Designing a minibinder for a GNAT family acetyltransferase

The target is a GNAT family acetyltransferase from Bacillota: MNELFIPTLHTFAMNNLFTGSCGAFRFRAEPKVVMATPKEVDFAQSTIVAEFWHGPFCYEKSEMEGKEIFPMTEEGRLAMKAWLESKV

The starting binder is: QNLSIEYVKSNIEDLISKKEFKKLAEKVLKKEMKKGGSFKEFVKVLQKELEKVLGKPVVAEIDKGGNSVMLSLKESKEEYPEFIEFNVLKQ

A model of the two together, with the target as the first chain:
Amino acid sequence: MNELFIPTLHTFAMNNLFTGSCGAFRFRAEPKVVMATPKEVDFAQSTIVAEFWHGPFCYEKSEMEGKEIFPMTEEGRLAMKAWLESKV
Amino acid sequence: QNLSIEYVKSNIEDLISKKEFKKLAEKVLKKEMKKGGSFKEFVKVLQKELEKVLGKPVVAEIDKGGNSVMLSLKESKEEYPEFIEFNVLKQ
Repeated sequence: MNELFIPTLHTFAMNNLFTGSCGAFRFRAEPKVVMATPKEVDFAQSTIVAEFWHGPFCYEKSEMEGKEIFPMTEEGRLAMKAWLESKV
Repeated sequence: QNLSIEYVKSNIEDLISKKEFKKLAEKVLKKEMKKGGSFKEFVKVLQKELEKVLGKPVVAEIDKGGNSVMLSLKESKEEYPEFIEFNVLKQ
């Protein structure tokens, strides 16, 4: 089992889309940030959408092999990491 | 503004190391942001700078959302694409 690098919860809360890889395995984690106030993230309403594929091409040129939605919490981030690692 | 080049993936480390690429990309990013250039302009400039370093044609692809960039050698003798992929993250 290869361990994947997944950015911190803060990275997703800053509305950063992240793509990563492990050999031929590729993934994309897109935050869906909901703001509770102009300055504060509503973590209860925010999510991270994870998708994965295998192969050398970017997301737009590839067919996604799976997709899941995770809460934007540390527990959700760790669940996303474990799910992606199960698909490597 | 606090942007960084992070999480570099490369299968061409024999041509340019991850450290050398990150240094190049950060230099280009800083220069383009200082003059008010767009992310697409940053990527175009970085593509051309990488071509100069490698002596090989490079194609750039930007992921939907504009945060992730894949830079590939246009002409590869390998059975697989030769590339560098990286993220631009807000800190």

The structures and binding effects described here may be plausible, but all are computed rather than measured.

What happens when the binder takes S68Y and F83M? S68, on its third strand, rests against and hydrogen-bonds to target T19, while loop residue F83 has no lasting contact. The mutant is predicted to bind more tightly and becomes the running best. Y68 still lies against T19 but hydrogen-bonds to target R26, M83 grazes R26 and P56, and binder Y80 gains contact with target G55. Tyrosine's longer reach may help, though the two changes cannot be separated.

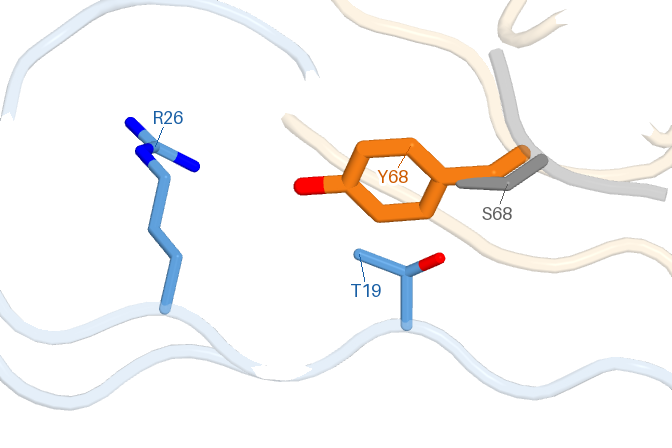
S68Y near target T19 and R26, with the old side chain in gray, the new one in orange and target residues in blue. In every panel, a dashed line is a polar contact in that particular model; the discussion ignores those that don't recur across predictions.

How do M70K, Y80E and V88T fare on that design? Binder M70, on the third strand, touches target C58, loop residue Y80 covers target A24, G55 and P56, and V88 has no stable partner. The set is predicted to impair binding severely, so the running best stands. The mutant cannot be placed reliably on the target. Putting charges against largely nonpolar surface is a possible cause.

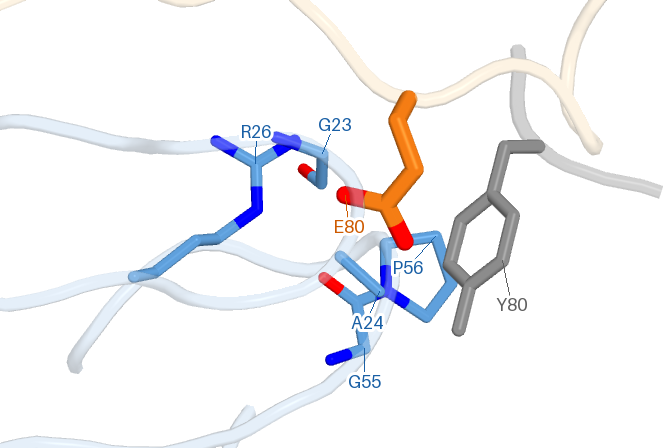
Y80E overlaid on the earlier design's pose, with target G23, A24, R26, G55 and P56.

What about E61R, Y68H and E85Q? Binder E61, on the second strand, forms a salt bridge with target K61, and E85, on the fourth, forms one with target R26. Y68 contacts both T19 and R26. This mutant is predicted to bind far more weakly and is dropped. Its position on the target is uncertain. Losing the acidic partners of both basic residues probably matters, although the shorter H68 could contribute.

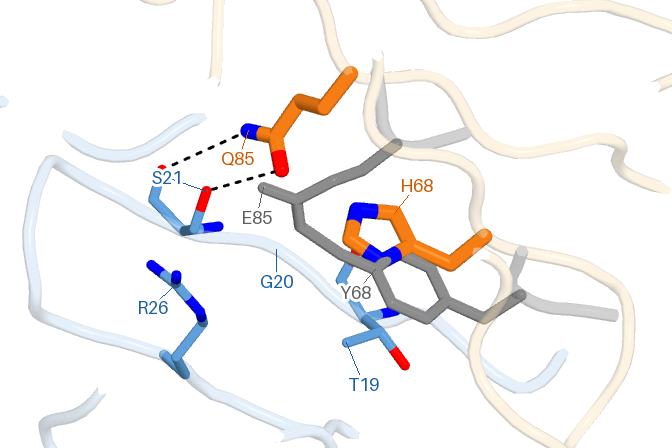
E85Q and Y68H beside target T19, G20, S21 and R26.

What do E6W, I62T and G66S do? Binder E6 is on the first strand, I62 and G66 are in a loop, and none touches the target consistently. Together the changes are predicted to improve binding greatly, and all are carried forward. W6 has no settled contact in this model, T62 brushes target C58 and E60, and S66 brushes L17. Binder D63 gains contact with target E60, including a hydrogen bond to its backbone, while binder N67 loses its hold on L17. The loop may sit better, but no single change can be credited.

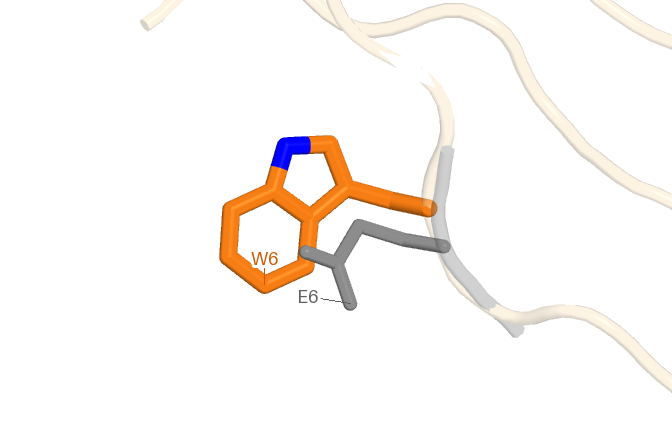
E6W, with no target residue close enough to be drawn.

How does the binder respond to E61Y with N87F? E61 pairs with target K61, and N87, on the fourth strand, lies against target F18 and hydrogen-bonds to the backbone of T19. The pair is predicted to be strongly deleterious and is not kept. No dependable binding arrangement emerges. Tyrosine cannot form the salt bridge and a phenylalanine side chain cannot make the hydrogen bond, so either change could be responsible.

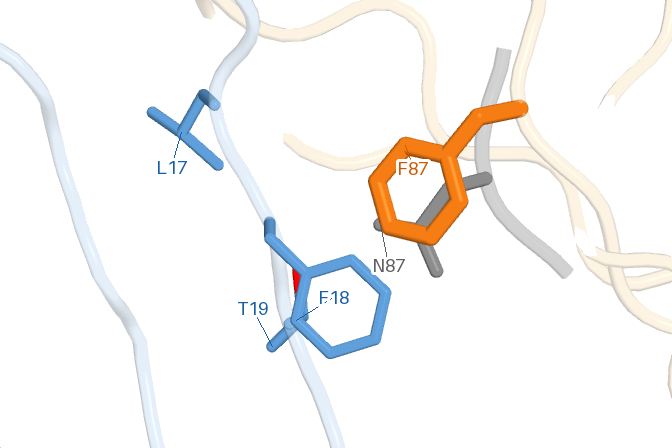
N87F next to target L17, F18 and T19.

What follows from Y7A and N87M? Binder Y7, on the first strand, leans on target F5 and F18, and N87 contacts F18 and the T19 backbone. The mutant is predicted to bind much more weakly, leaving the running best in place. The complex is too uncertain to show new contacts. Alanine removes an aromatic ring and methionine removes a polar amide, which may both loosen the fit around F18.

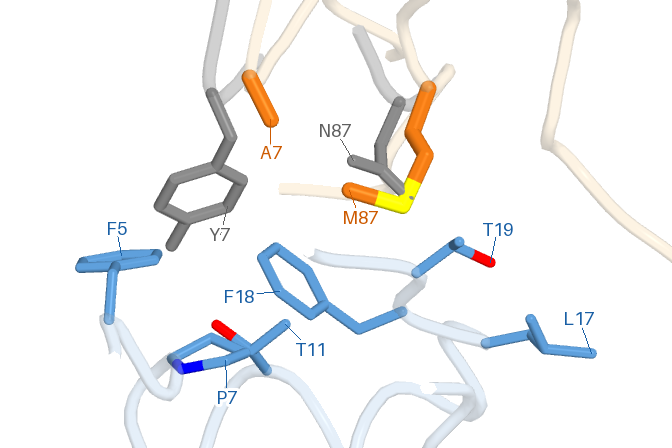
N87M and Y7A with target F5, P7, T11, L17, F18 and T19.

What is the effect of Y68D, E85S and L89V? Binder Y68 touches target T19 and R26, E85 bonds to S21 and R26, and L89, on the fourth strand, rests on N16. The combination is predicted to impair binding heavily and is set aside. The model gives no trustworthy placement. All the new side chains are shorter and may fall short of their partners.

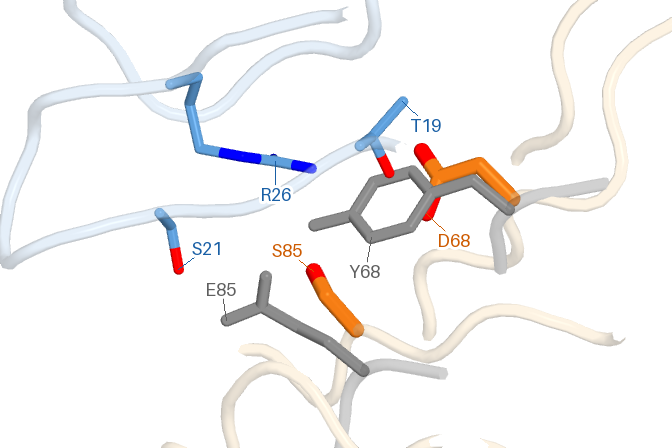
Y68D and E85S near target T19, S21 and R26.

What does D63G do alone? Binder loop residue D63 nestles against target C58, Y59 and E60 and hydrogen-bonds to the backbone of Y59 and E60, despite sharing E60's negative charge. The change is predicted to be highly deleterious and is discarded. G63 only skims E60. Binder P81 gains contact with target P56, but Y80 loses G55 and E85 loses its bond to S21. Aspartate is well suited to accepting hydrogen bonds from backbone NH groups, and that anchoring seems to outweigh the nearby like charge.

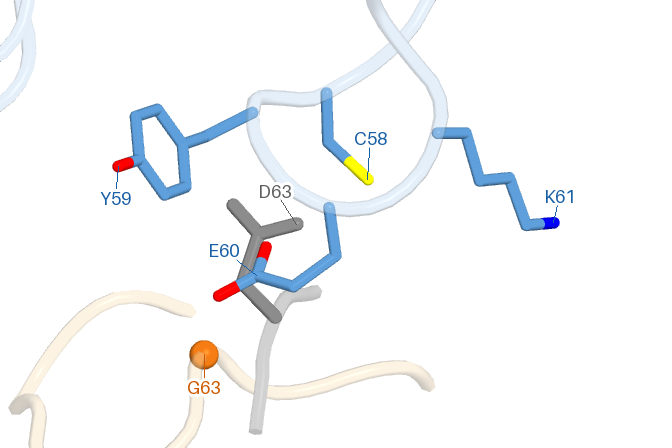
D63G alongside target C58, Y59, E60 and K61.

How do D63I, Y68F and L89I behave together? Binder D63 holds the target loop from C58 to E60, Y68 touches T19 and bonds to R26, and L89 meets N16. This mutant is predicted to bind far more weakly and goes no further. Where it would sit is unclear. Isoleucine lacks aspartate's carboxylate, which fits the glycine result, but the loss of Y68's hydroxyl and the reshaping at 89 may also count.

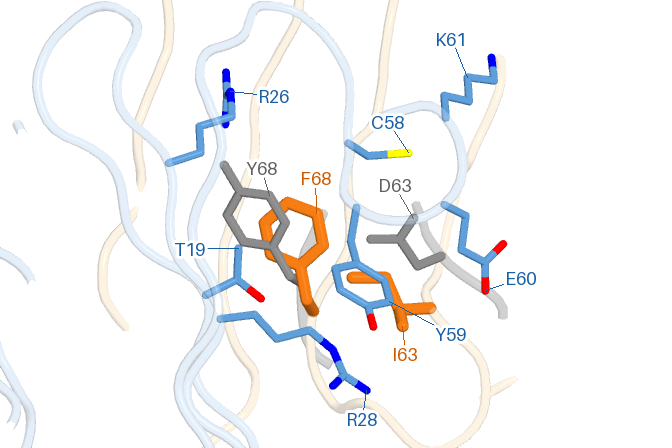
D63I and Y68F with target T19, R26, R28 and C58 through K61.

What comes of E61W, M70I and K90G? Binder E61 pairs with target K61, and M70 lies against F57 and C58. K90, near the end of the fourth strand, touches target N15 and N16 and hydrogen-bonds with both. The changes are predicted to impair binding sharply, and none is retained. The mutant has no well-defined docking position. A lost salt bridge, a branched side chain at 70 and a more flexible strand end are all possible causes.

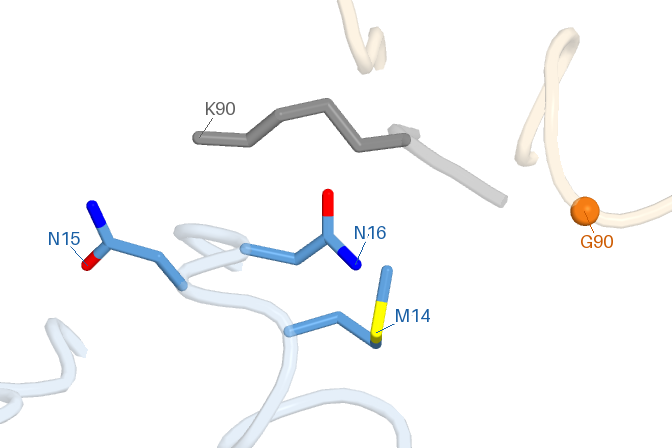
K90G overlaid on the earlier design's pose, with target M14, N15 and N16.

What if the only change is N87H? Binder N87 sits against target F18 and hydrogen-bonds to the T19 backbone. With histidine, the binder is predicted to bind much more weakly, so asparagine stays. H87 keeps both interactions and adds contact with T19, so the local contacts do not explain the result. Elsewhere, binder Y80 leaves target A24 and G55 and bonds to R26, P81 meets P56, and E85 loses its bond to S21. The bulkier ring may nudge the binder out of position.

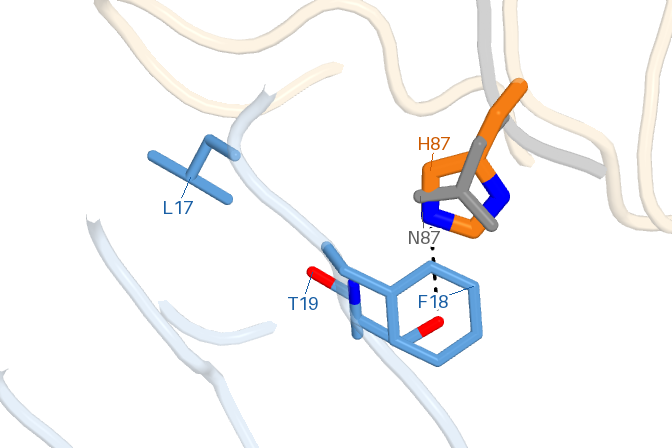
N87H beside target L17, F18 and T19.

And what about E85D? Binder E85 hydrogen-bonds to target S21 and forms a salt bridge with R26. The change is predicted to be severely deleterious and is not adopted. The mutant's placement is unreliable. Aspartate keeps the charge but is one carbon shorter, which suggests that reaching these partners matters as well as being negative.

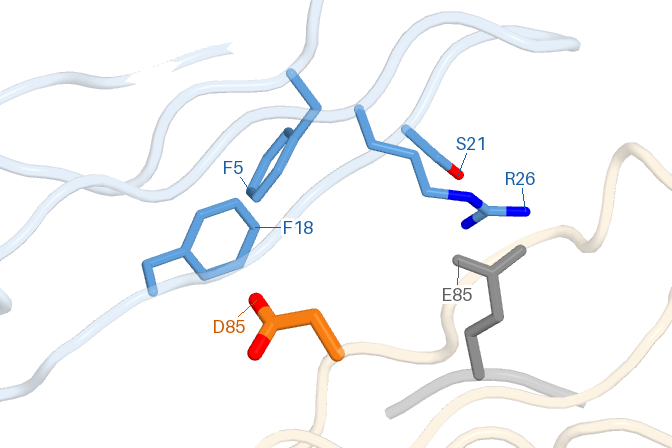
E85D overlaid on the earlier design's pose, with target F5, F18, S21 and R26.

How does L89F fare? Binder L89 rests against target N16. Phenylalanine is predicted to impair binding, and leucine is kept. F89 spreads across target P7, T11, N16 and F18, while binder K90 loses a hydrogen bond to the N15 backbone. The ring may crowd this end of the strand, though the contacts give no firm explanation. Touching more of the target does not guarantee a better prediction.

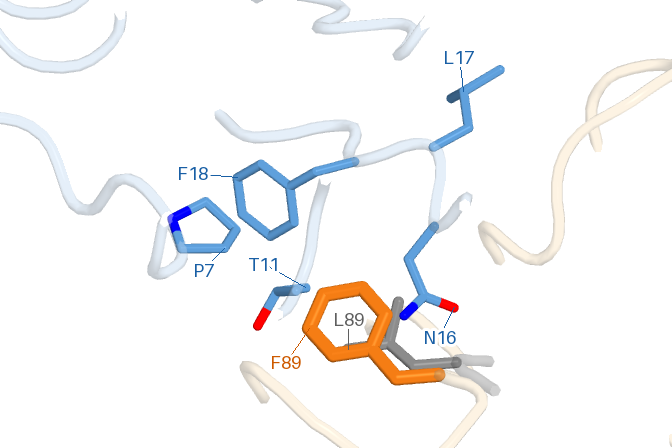
L89F among target P7, T11, N16, L17 and F18.

What does S72F do? Binder S72, on the third strand, has no regular contact with the target. The mutant is predicted to bind more tightly and becomes the running best. F72 makes no lasting contact either, and hydrogen bonds from binder K9 to target S21 and from K90 to the N15 backbone disappear. The contacts do not account for the gain. Phenylalanine favors strands and might steady the binder's own fold.

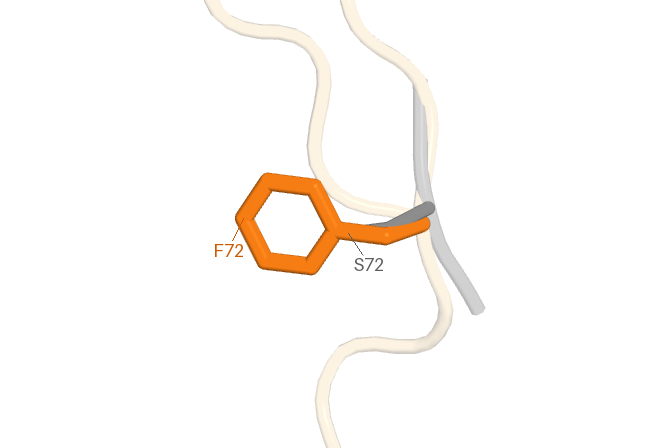
S72F, with no target residue near enough to be drawn.

What happens with Y80R? Binder Y80 lies over target A24, G55 and P56. Arginine is predicted to impair binding greatly, so tyrosine remains. R80 makes only glancing contact with P56, although binder K9 regains its bond to target S21. A flat ring probably suits this patch of small residues and proline better than a flexible, charged chain, which also fits the mutant containing Y80E.

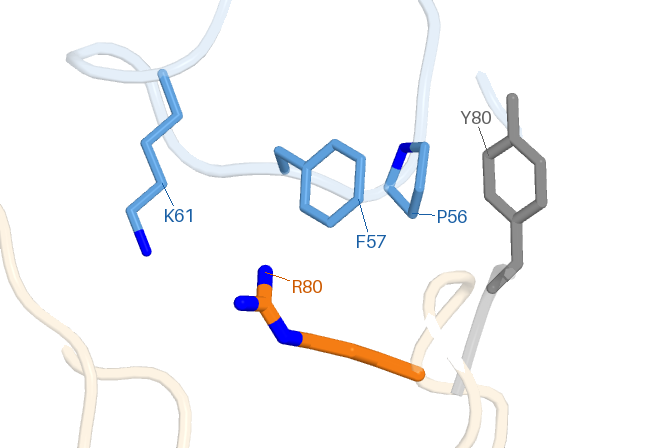
Y80R, with the old binder overlaid on the new pose, near target P56, F57 and K61.

What is the result of K64H with K90Q? Binder loop residue K64 touches target E60 and hydrogen-bonds to it through its own backbone. K90 bonds to the M14 backbone, touches N16 and bonds to it through its own backbone. The mutant is predicted to bind far more weakly and is not taken up. No arrangement on the target is convincing. Both backbones could in principle still bond, so the lysines' length or charge may matter, though which one is unresolved.

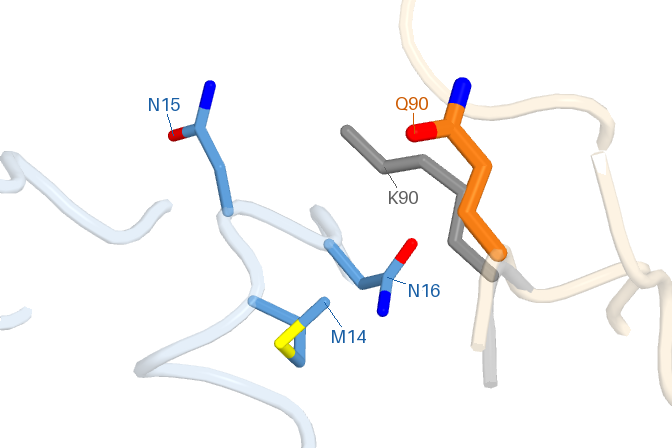
K90Q near target M14, N15 and N16.

The best design overall carries E6W, I62T, G66S, S68Y, S72F and F83M, and is predicted to bind far more tightly than the starting binder. Its sequence is: QNLSIWYVKSNIEDLISKKEFKKLAEKVLKKEMKKGGSFKEFVKVLQKELEKVLGKPVVAETDKGSNYVMLFLKESKEEYPEMIEFNVLKQ

Its modelled interface is well defined. In this model, binder W6 does touch target I6, P7 and F18, V8 lies against G20 and S21, and S66 meets L17.

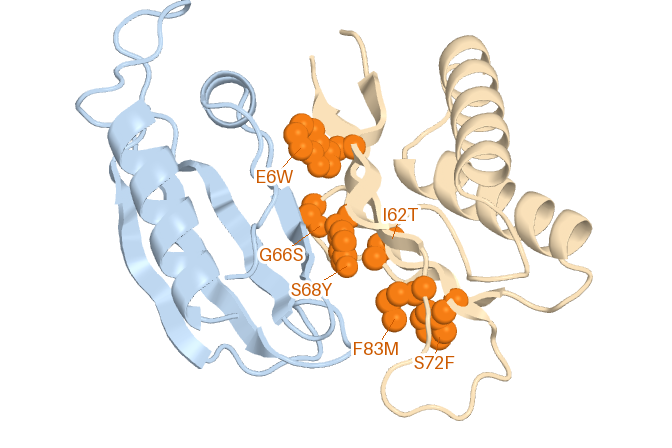
The final complex, with the target in pale blue, the binder in pale orange and side chains that differ from the start as orange spheres.

What does this target want from a binder? The predictions favor a binder whose strands lie along target M14 to S21 while its loops hold the stretch from G55 to K61. Single changes give the clearest guidance: aspartate at binder 63 for the Y59 and E60 backbone, a tyrosine ring at 80 for A24, G55 and P56, and a full-length glutamate at 85 for S21 and R26. They also favor a compact asparagine at 87 for F18 and T19, leucine over phenylalanine at 89, and phenylalanine at 72, which makes no steady target contact.

Less certainly, because these positions changed only in groups, the predictions favor glutamate at binder 61 facing target K61, tyrosine at 68 spanning T19 and R26, methionine at 70 against C58, lysines at 64 and 90, and W6, T62 and S66 together. They argue against shortening or removing the acidic anchors, putting charge at 80, and adding bulk at 87 or 89 merely to gain contact.